Scientist: The surface this binder covers, on an ester cyclase from Actinomycetes, is a largely hydrophobic loop and the helices around it. The binder is a 74-residue minibinder that meets it with two helices.

Target sequence: MTDPTSHVNLVRTTLQAADSGDLDGCRAGMHPDLTVTIAGVPTPIVGRENWLGSVAQMAEAFPDLKTTVADVVATGDRVAVRTIITGTHRGAFHGIEATGRPIEVMSNDFYRVENDRIVEGWIVTDTGTLFSQIS

Starting binder: MSEAERLRMEIKILKLKMAMNRGMQQAMRKNAKKYGLEGGDRKPAEYNDRMFSEDMVLYEAELAELQAQLAAAE

Modelled complex:
């Protein structure tokens, strides 16, 4: 019997691991065949290990990265979260060298959970604001 | 908004998409190298790497077209 509270806890824990660059903690919450679709990116990232490349990059660029779950709704195998992402730009990020400037952006994430692992993600992050903050 | 202003905005957005594509591809390459993903686990990595390269070719063609249109509008 799937439990929406269990799925919420899975997503919260996995986002916390991602913030700290704890890739093993991420692996514990992610299906090996994970796919992630990012708004504005035409090709989904296929495979958990490929996605963890992006997780590692983000954690390196923003060592104090913090993803705050502002709201969450879960039903069946789906979890939708509204998050606020904060951090300080301390490393190269998509061709922009560290600026020392803070970021604060919203992201809306929609996840599918299978066998207590995140197996699909659809992420819409306010990328326009992010790049404006570090430019 | 003039045609030129619209085209400049489209070019700015496209350049951001291209920068993200390069960054994500590099991140996937770095992670694959660090963790030694070979054999079966490399197939998804090789697929994504190829598709991101193909997407970049399409972006470069789109950028060239937008830049030509902007030049004609100015």

Colleague: Every structure and outcome here is computed, with no binding measurements behind it. The binder's second helix follows the target's loop from P42 to V46, while its first reaches from target F131 across to the helix bearing E49 to E60.

Scientist: Binder M28, in the first helix, rests against target N50. Is M28W predicted to weaken or strengthen binding?

Colleague: It weakens it greatly, leaving no reliable model of the complex. The rigid indole is probably too bulky for a space that flexible methionine fits.

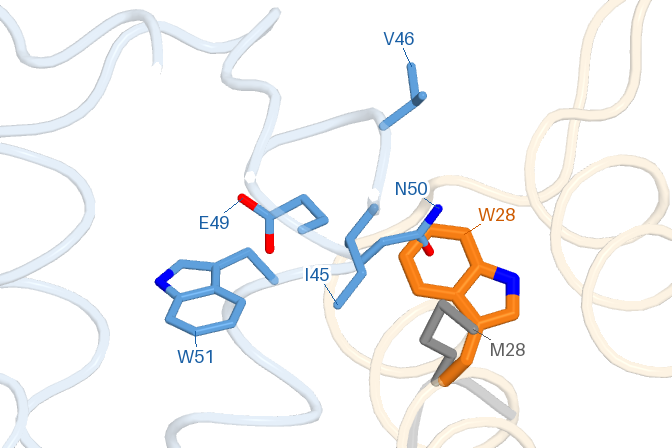
M28W overlaid on the earlier pose near target E49, N50 and W51, with the old side chain gray, the new one orange and target residues blue. Here and below, any dashes link polar atoms that lie close in one sampled model; only those that persist from model to model count as bonds in the text.

Scientist: Binder M20, also in the first helix, touches target H94, T127 and F131. Is M20E a predicted gain, loss or neutral change?

Colleague: A large loss, with no trustworthy pose. Putting a charge beside F131 may be costly, at least in this version of the binder.

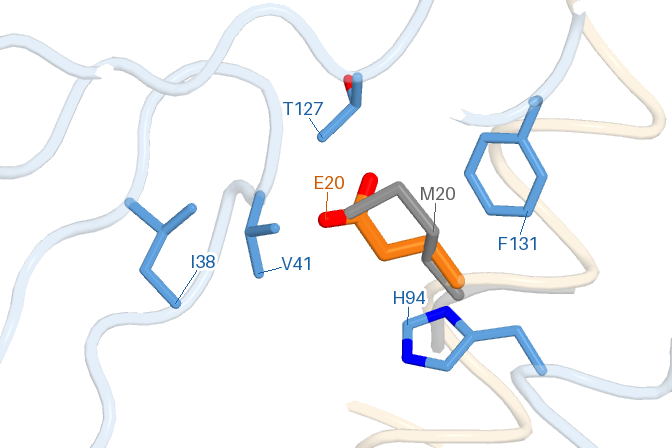
M20E with target H94, T127 and F131.

Scientist: In the second helix, binder N48 lies against target I45 and hydrogen-bonds to N50 and the backbone of P44 and V46. Is the computed effect of N48E positive, negative or null?

Colleague: Strongly negative, and the binder's placement becomes uncertain. An amide both donates and accepts hydrogen bonds, whereas a carboxylate only accepts, so glutamate likely cannot satisfy that backbone.

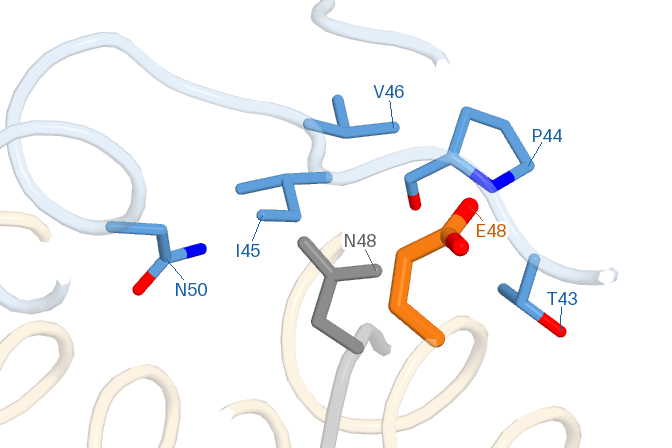
N48E with target P44, I45, V46 and N50.

Scientist: Binder A19 grazes target H94, and binder M24 contacts target V41. Does A19Y/M24T look like a gain or a loss?

Colleague: Seemingly a large loss, without a dependable predicted pose. Tyrosine might crowd the site, or threonine might be too small and polar, but this variant cannot separate the two.

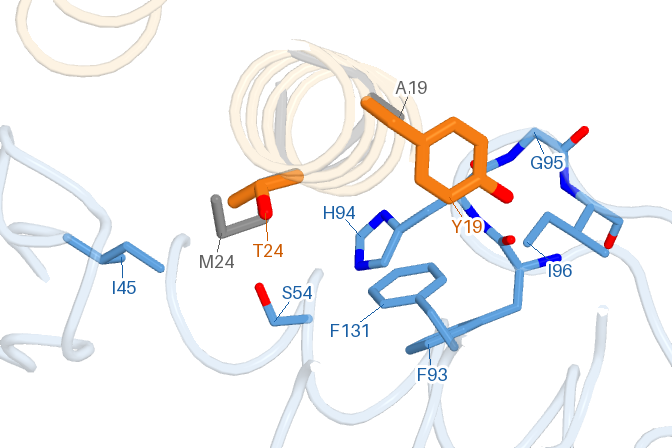
A19Y/M24T overlaid on the earlier pose near target I45, H94 and F131.

Scientist: What about M24I, at that same contact with target V41? Weaker or stronger in the model?

Colleague: Stronger, and it becomes the running best. Isoleucine keeps target V41 and adds I45, and binder F52 now reaches V41 too, although binder P44 loses its contacts with target V46 and N50. A branched hydrocarbon seems to fill this hydrophobic patch better.

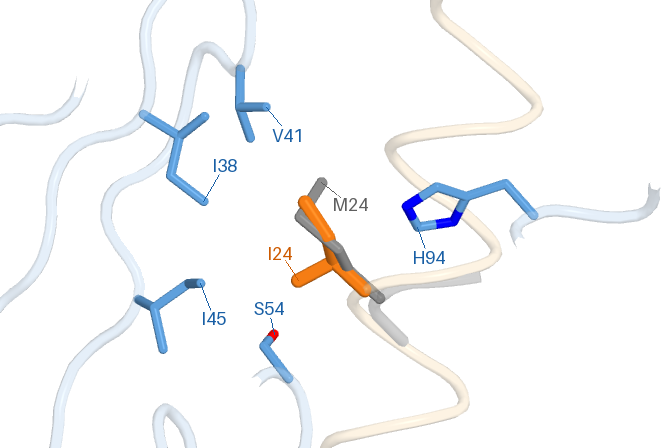
M24I with target V41 and I45.

Scientist: Binder F52, in the second helix, now covers target V41 and T43. How would you label the prediction for F52L?

Colleague: A large loss, with the binding mode unresolved. Leucine is still hydrophobic, so the ring's size and flat face probably matter.

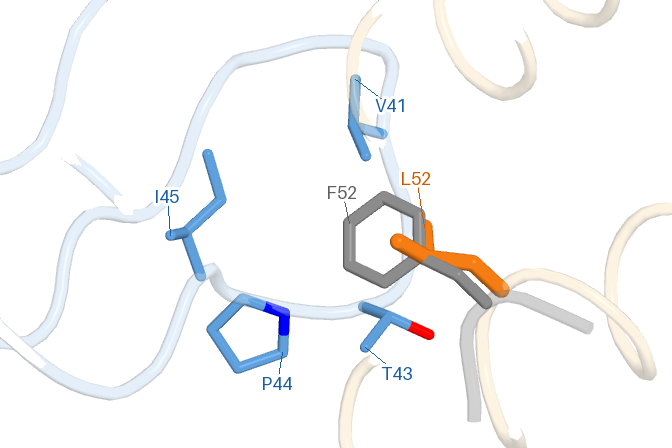
F52L with target V41 and T43.

Scientist: In the running best, binder M20 touches target T127 and F131, and binder A45, in the second helix, skims target N50. What is the computed effect of M20E/A45Y?

Colleague: Positive, and both mutations are carried forward. Binder E20 lies against target V41 and H94, binder Y45 still only skims target N50, and binder P44 regains its backbone hydrogen bond to N50. Since M20E alone fared badly, I24, Y45 or both may change what that position tolerates. The contacts don't settle which.

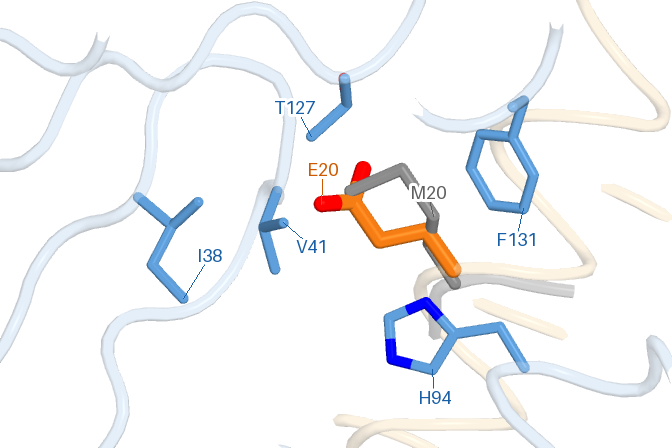
M20E with target V41, H94, T127 and F131.

Scientist: Back to binder F52, over target V41 and T43. Would you expect a gain or a loss from F52K?

Colleague: Apparently a large loss in predicted binding. Lysine hydrogen-bonds to target T43, including its backbone, but gives up the ring's packing. Binder N48 also loses its hydrogen bonds to target P44 and N50. As with leucine, the missing ring is the likely cause.

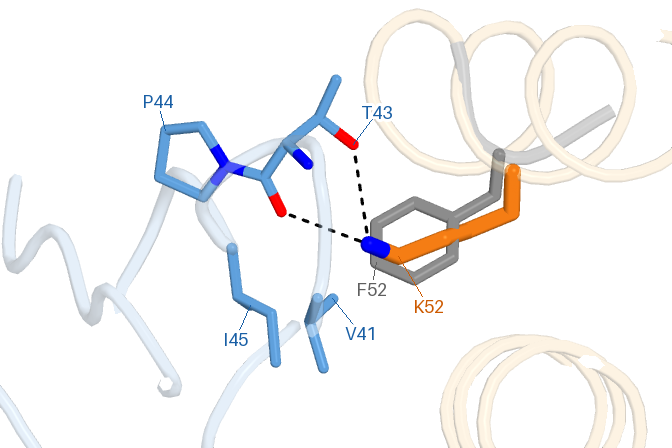
F52K with target V41, T43 and P44.

Scientist: Neighboring binder M51 leans on target T43. Does M51L weaken or strengthen modelled binding?

Colleague: Neither, so the running best stands. Leucine makes the same contact, suggesting that a similarly sized hydrophobic side chain is enough.

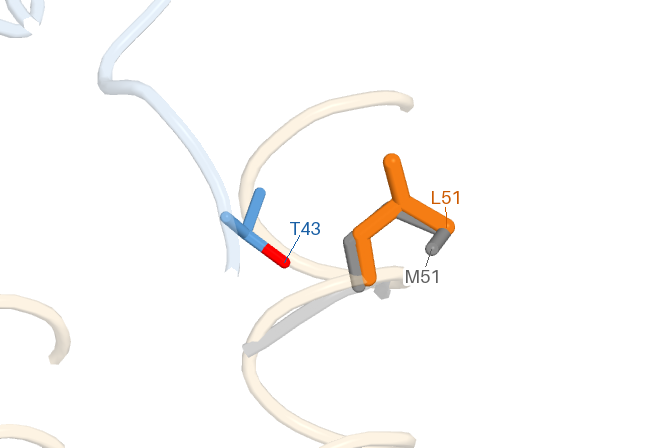
M51L with target T43.

Scientist: Binder A27, in the first helix, sits against target G53 and Q57. Gain, loss or neutral for A27V?

Colleague: A predicted loss. Valine touches the same residues, so the contacts alone don't explain it. Glycine lets helices approach closely, and valine's extra bulk may strain that fit.

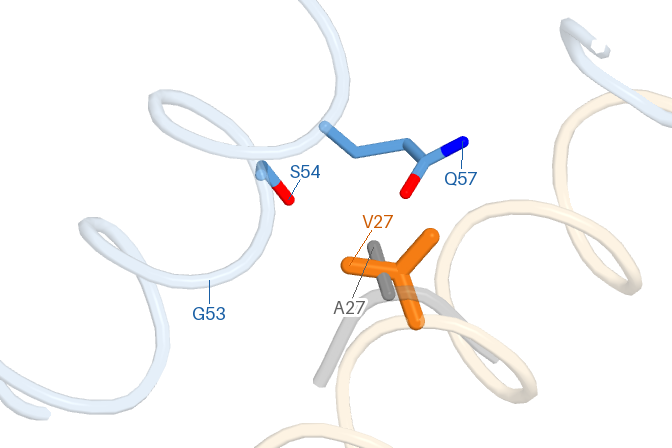
A27V with target G53 and Q57.

Scientist: Farther along the second helix, binder Y59 meets target P42. Is Y59F positive, negative or null for predicted affinity?

Colleague: Null, and it isn't kept. Phenylalanine still lies against the proline, so the hydroxyl appears dispensable.

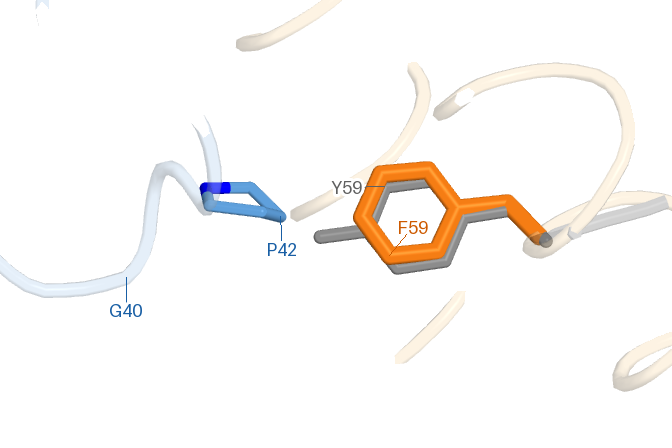
Y59F with target G40 and P42.

Scientist: Binder L37, in the connecting loop, touches target E49. Does L37K come out ahead or behind?

Colleague: Seemingly a wash in the model, so leucine stays. Lysine finds no lasting partner despite the nearby acid, and binder Y35 loses target L23. These contacts probably contribute little.

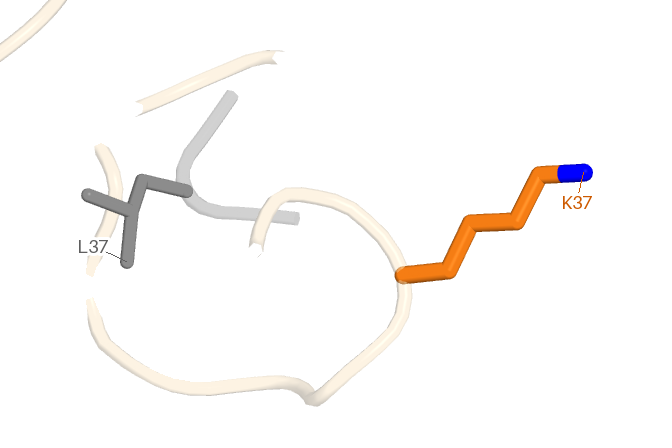
L37K with the old binder overlaid on the new pose, and no target residue near enough to draw.

Scientist: Binder N31, in the first helix, touches target G53 and hydrogen-bonds to the backbone of E49. Is N31H expected to weaken or strengthen binding?

Colleague: To strengthen it, giving a new running best. Histidine keeps the backbone bond, adds a hydrogen bond to the side chain of target E49, and nestles against E49, L52 and G53. Its ring seems to supply polar bonding and packing together.

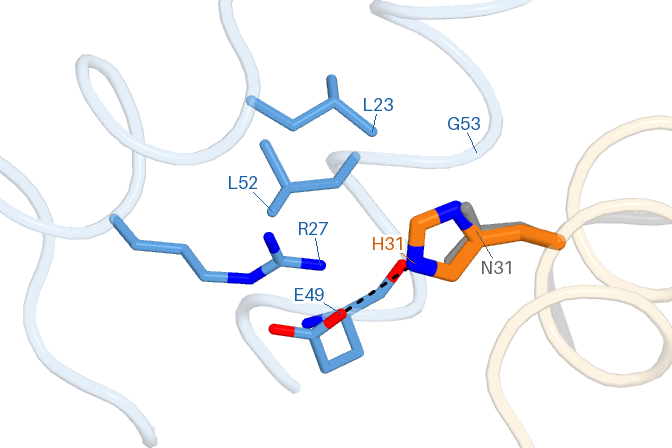
N31H with target E49, L52 and G53.

Scientist: Binder A19 has only that glancing contact with target H94. What label does A19H get?

Colleague: Neutral in the prediction, and alanine stays. Histidine reaches target F131, but an added contact at this edge apparently earns little.

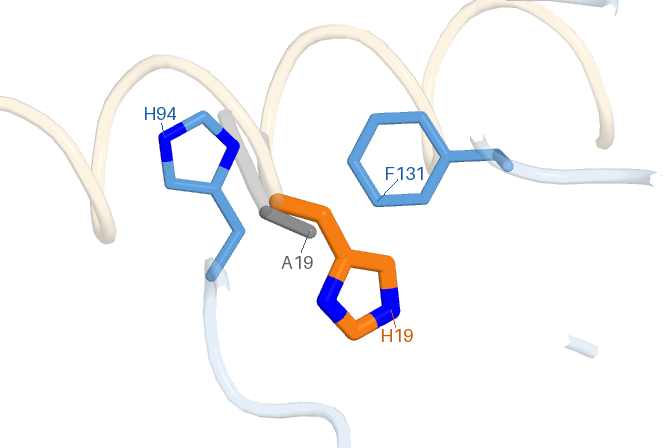
A19H with target H94 and F131.

Scientist: Binder N21 brushes target V41 and P42, while binder I24 contacts target V41 and I45. Which way does N21E/I24V move computed affinity?

Colleague: Down. Binder E21 settles against target V41 and P42, while binder V24 keeps only I45. Binder D55 and Y59 lose target P42, and binder E20 loses H94. The shorter valine or the new charge could be disturbing the fit along the loop, but neither is isolated.

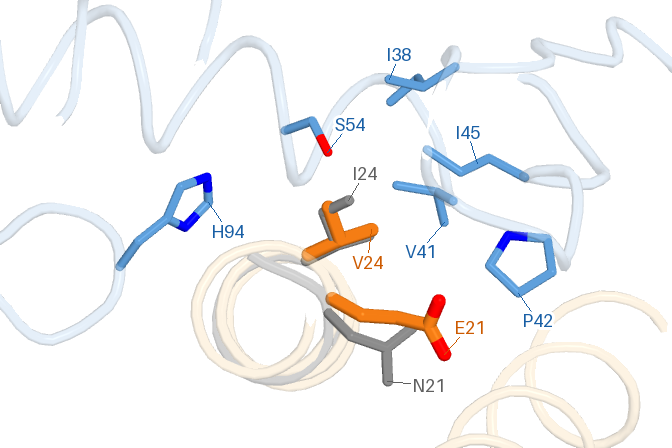
N21E/I24V with target V41, P42, I45 and H94.

Scientist: Binder E20 rests against target V41 and H94. Would you call E20I a gain or a loss?

Colleague: Seemingly neither, by the prediction, so glutamate stays. Isoleucine contacts target F131 instead, and binder D41 comes near the like-charged target E49. This position evidently needs no charge.

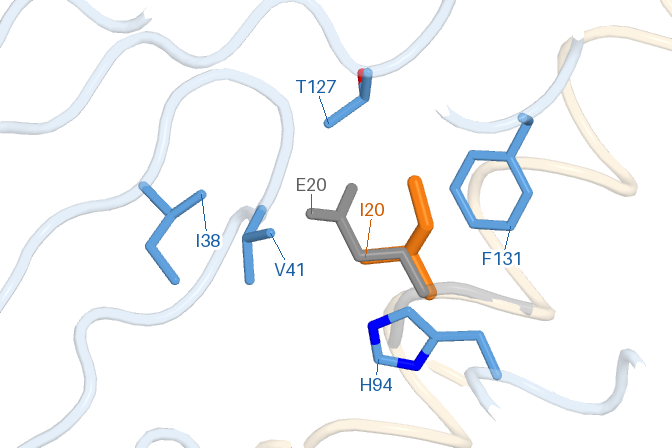
E20I with target V41, H94 and F131.

Scientist: Binder H31 hydrogen-bonds to target E49 and touches L52 and G53. Does H31G weaken or strengthen predicted binding?

Colleague: It weakens it. Glycine makes no persistent target contact, which supports the value of histidine's interactions, and it may also loosen the helix.

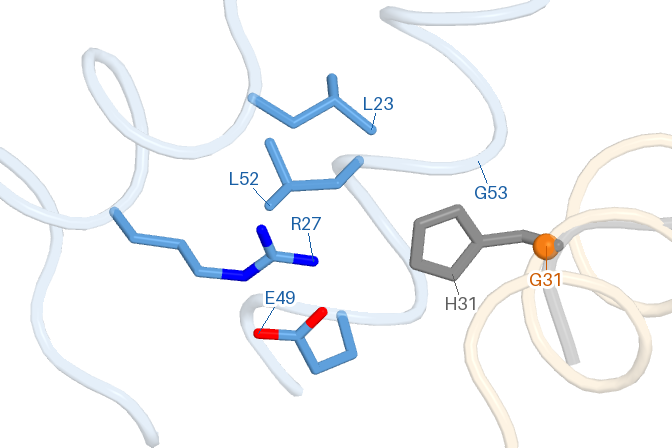
H31G with target E49, L52 and G53.

Scientist: Binder Y35, late in the first helix, touches target L23, and binder N48 bonds to target P44, V46 and N50. How is Y35V/N48M classed?

Colleague: As a large predicted loss, with no credible pose. Methionine cannot replace the amide's hydrogen bonds, which fits the N48E result, though Y35V may contribute too.

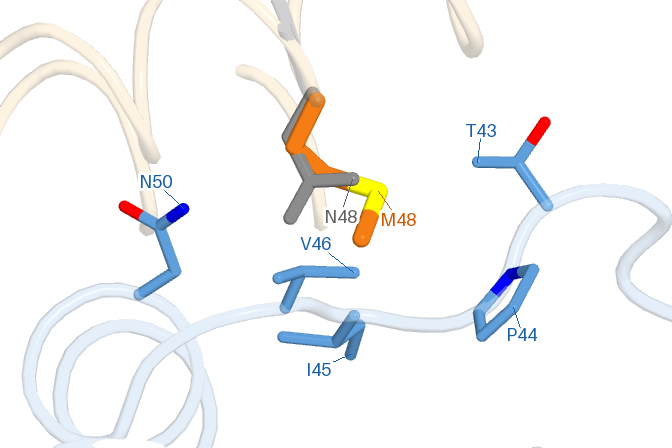
N48M overlaid on the earlier pose with target P44, I45, V46 and N50.

Scientist: With binder Y35 on target L23 and binder Y45 just reaching target N50, is the modelled effect of Y35E/Y45F positive, negative or null?

Colleague: Null, so neither is kept. Binder E35 trades the L23 contact for a salt bridge to target R27, binder F45 stays marginal, and binder D41 approaches target E49. The electrostatic changes may offset each other.

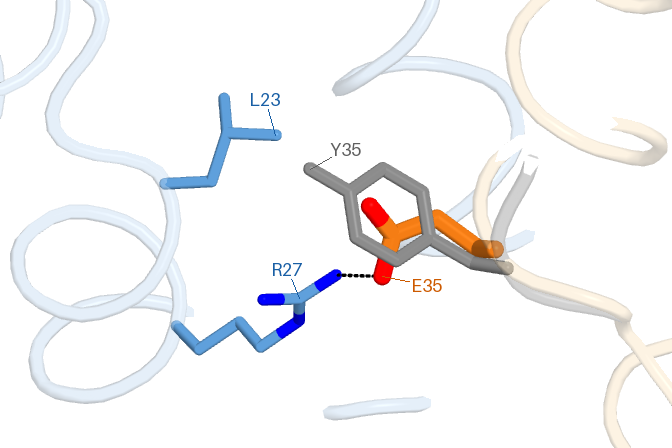
Y35E with target L23 and R27.

Scientist: Which design is best overall?

Colleague: The one carrying M20E/M24I/N31H/A45Y, which is predicted to bind far better than the start and has a confidently modelled interface.

Its sequence: MSEAERLRMEIKILKLKMAENRGIQQAMRKHAKKYGLEGGDRKPYEYNDRMFSEDMVLYEAELAELQAQLAAAE

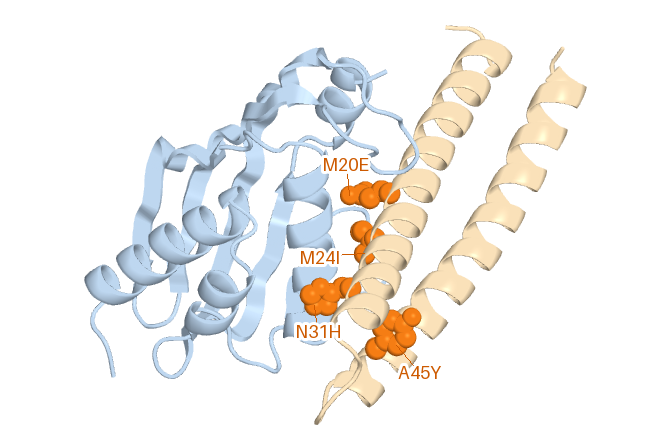
The final complex, with the target pale blue, the binder pale orange and side chains that differ from the start as orange spheres.

Scientist: So what does this target want from a binder?

Colleague: The predictions favor a close fit along its loop, with binder I24 on target V41 and I45, an aromatic ring at binder 52 over target V41 and T43, and the amide of binder N48 bonding to the loop's backbone. Against the target's helix, they favor histidine at binder 31 for target E49, a small alanine at 27 opposite target G53, and flexible methionine at 28.

Binder positions 37, 51 and 59 accept the substitutions tried, 19 accepts histidine, and 20 depends on the surrounding sequence. The predictions argue against extra bulk at 27 or 28, stripping the side chain from 31, and giving up the amide at 48 or the ring at 52, even in exchange for new hydrogen bonds.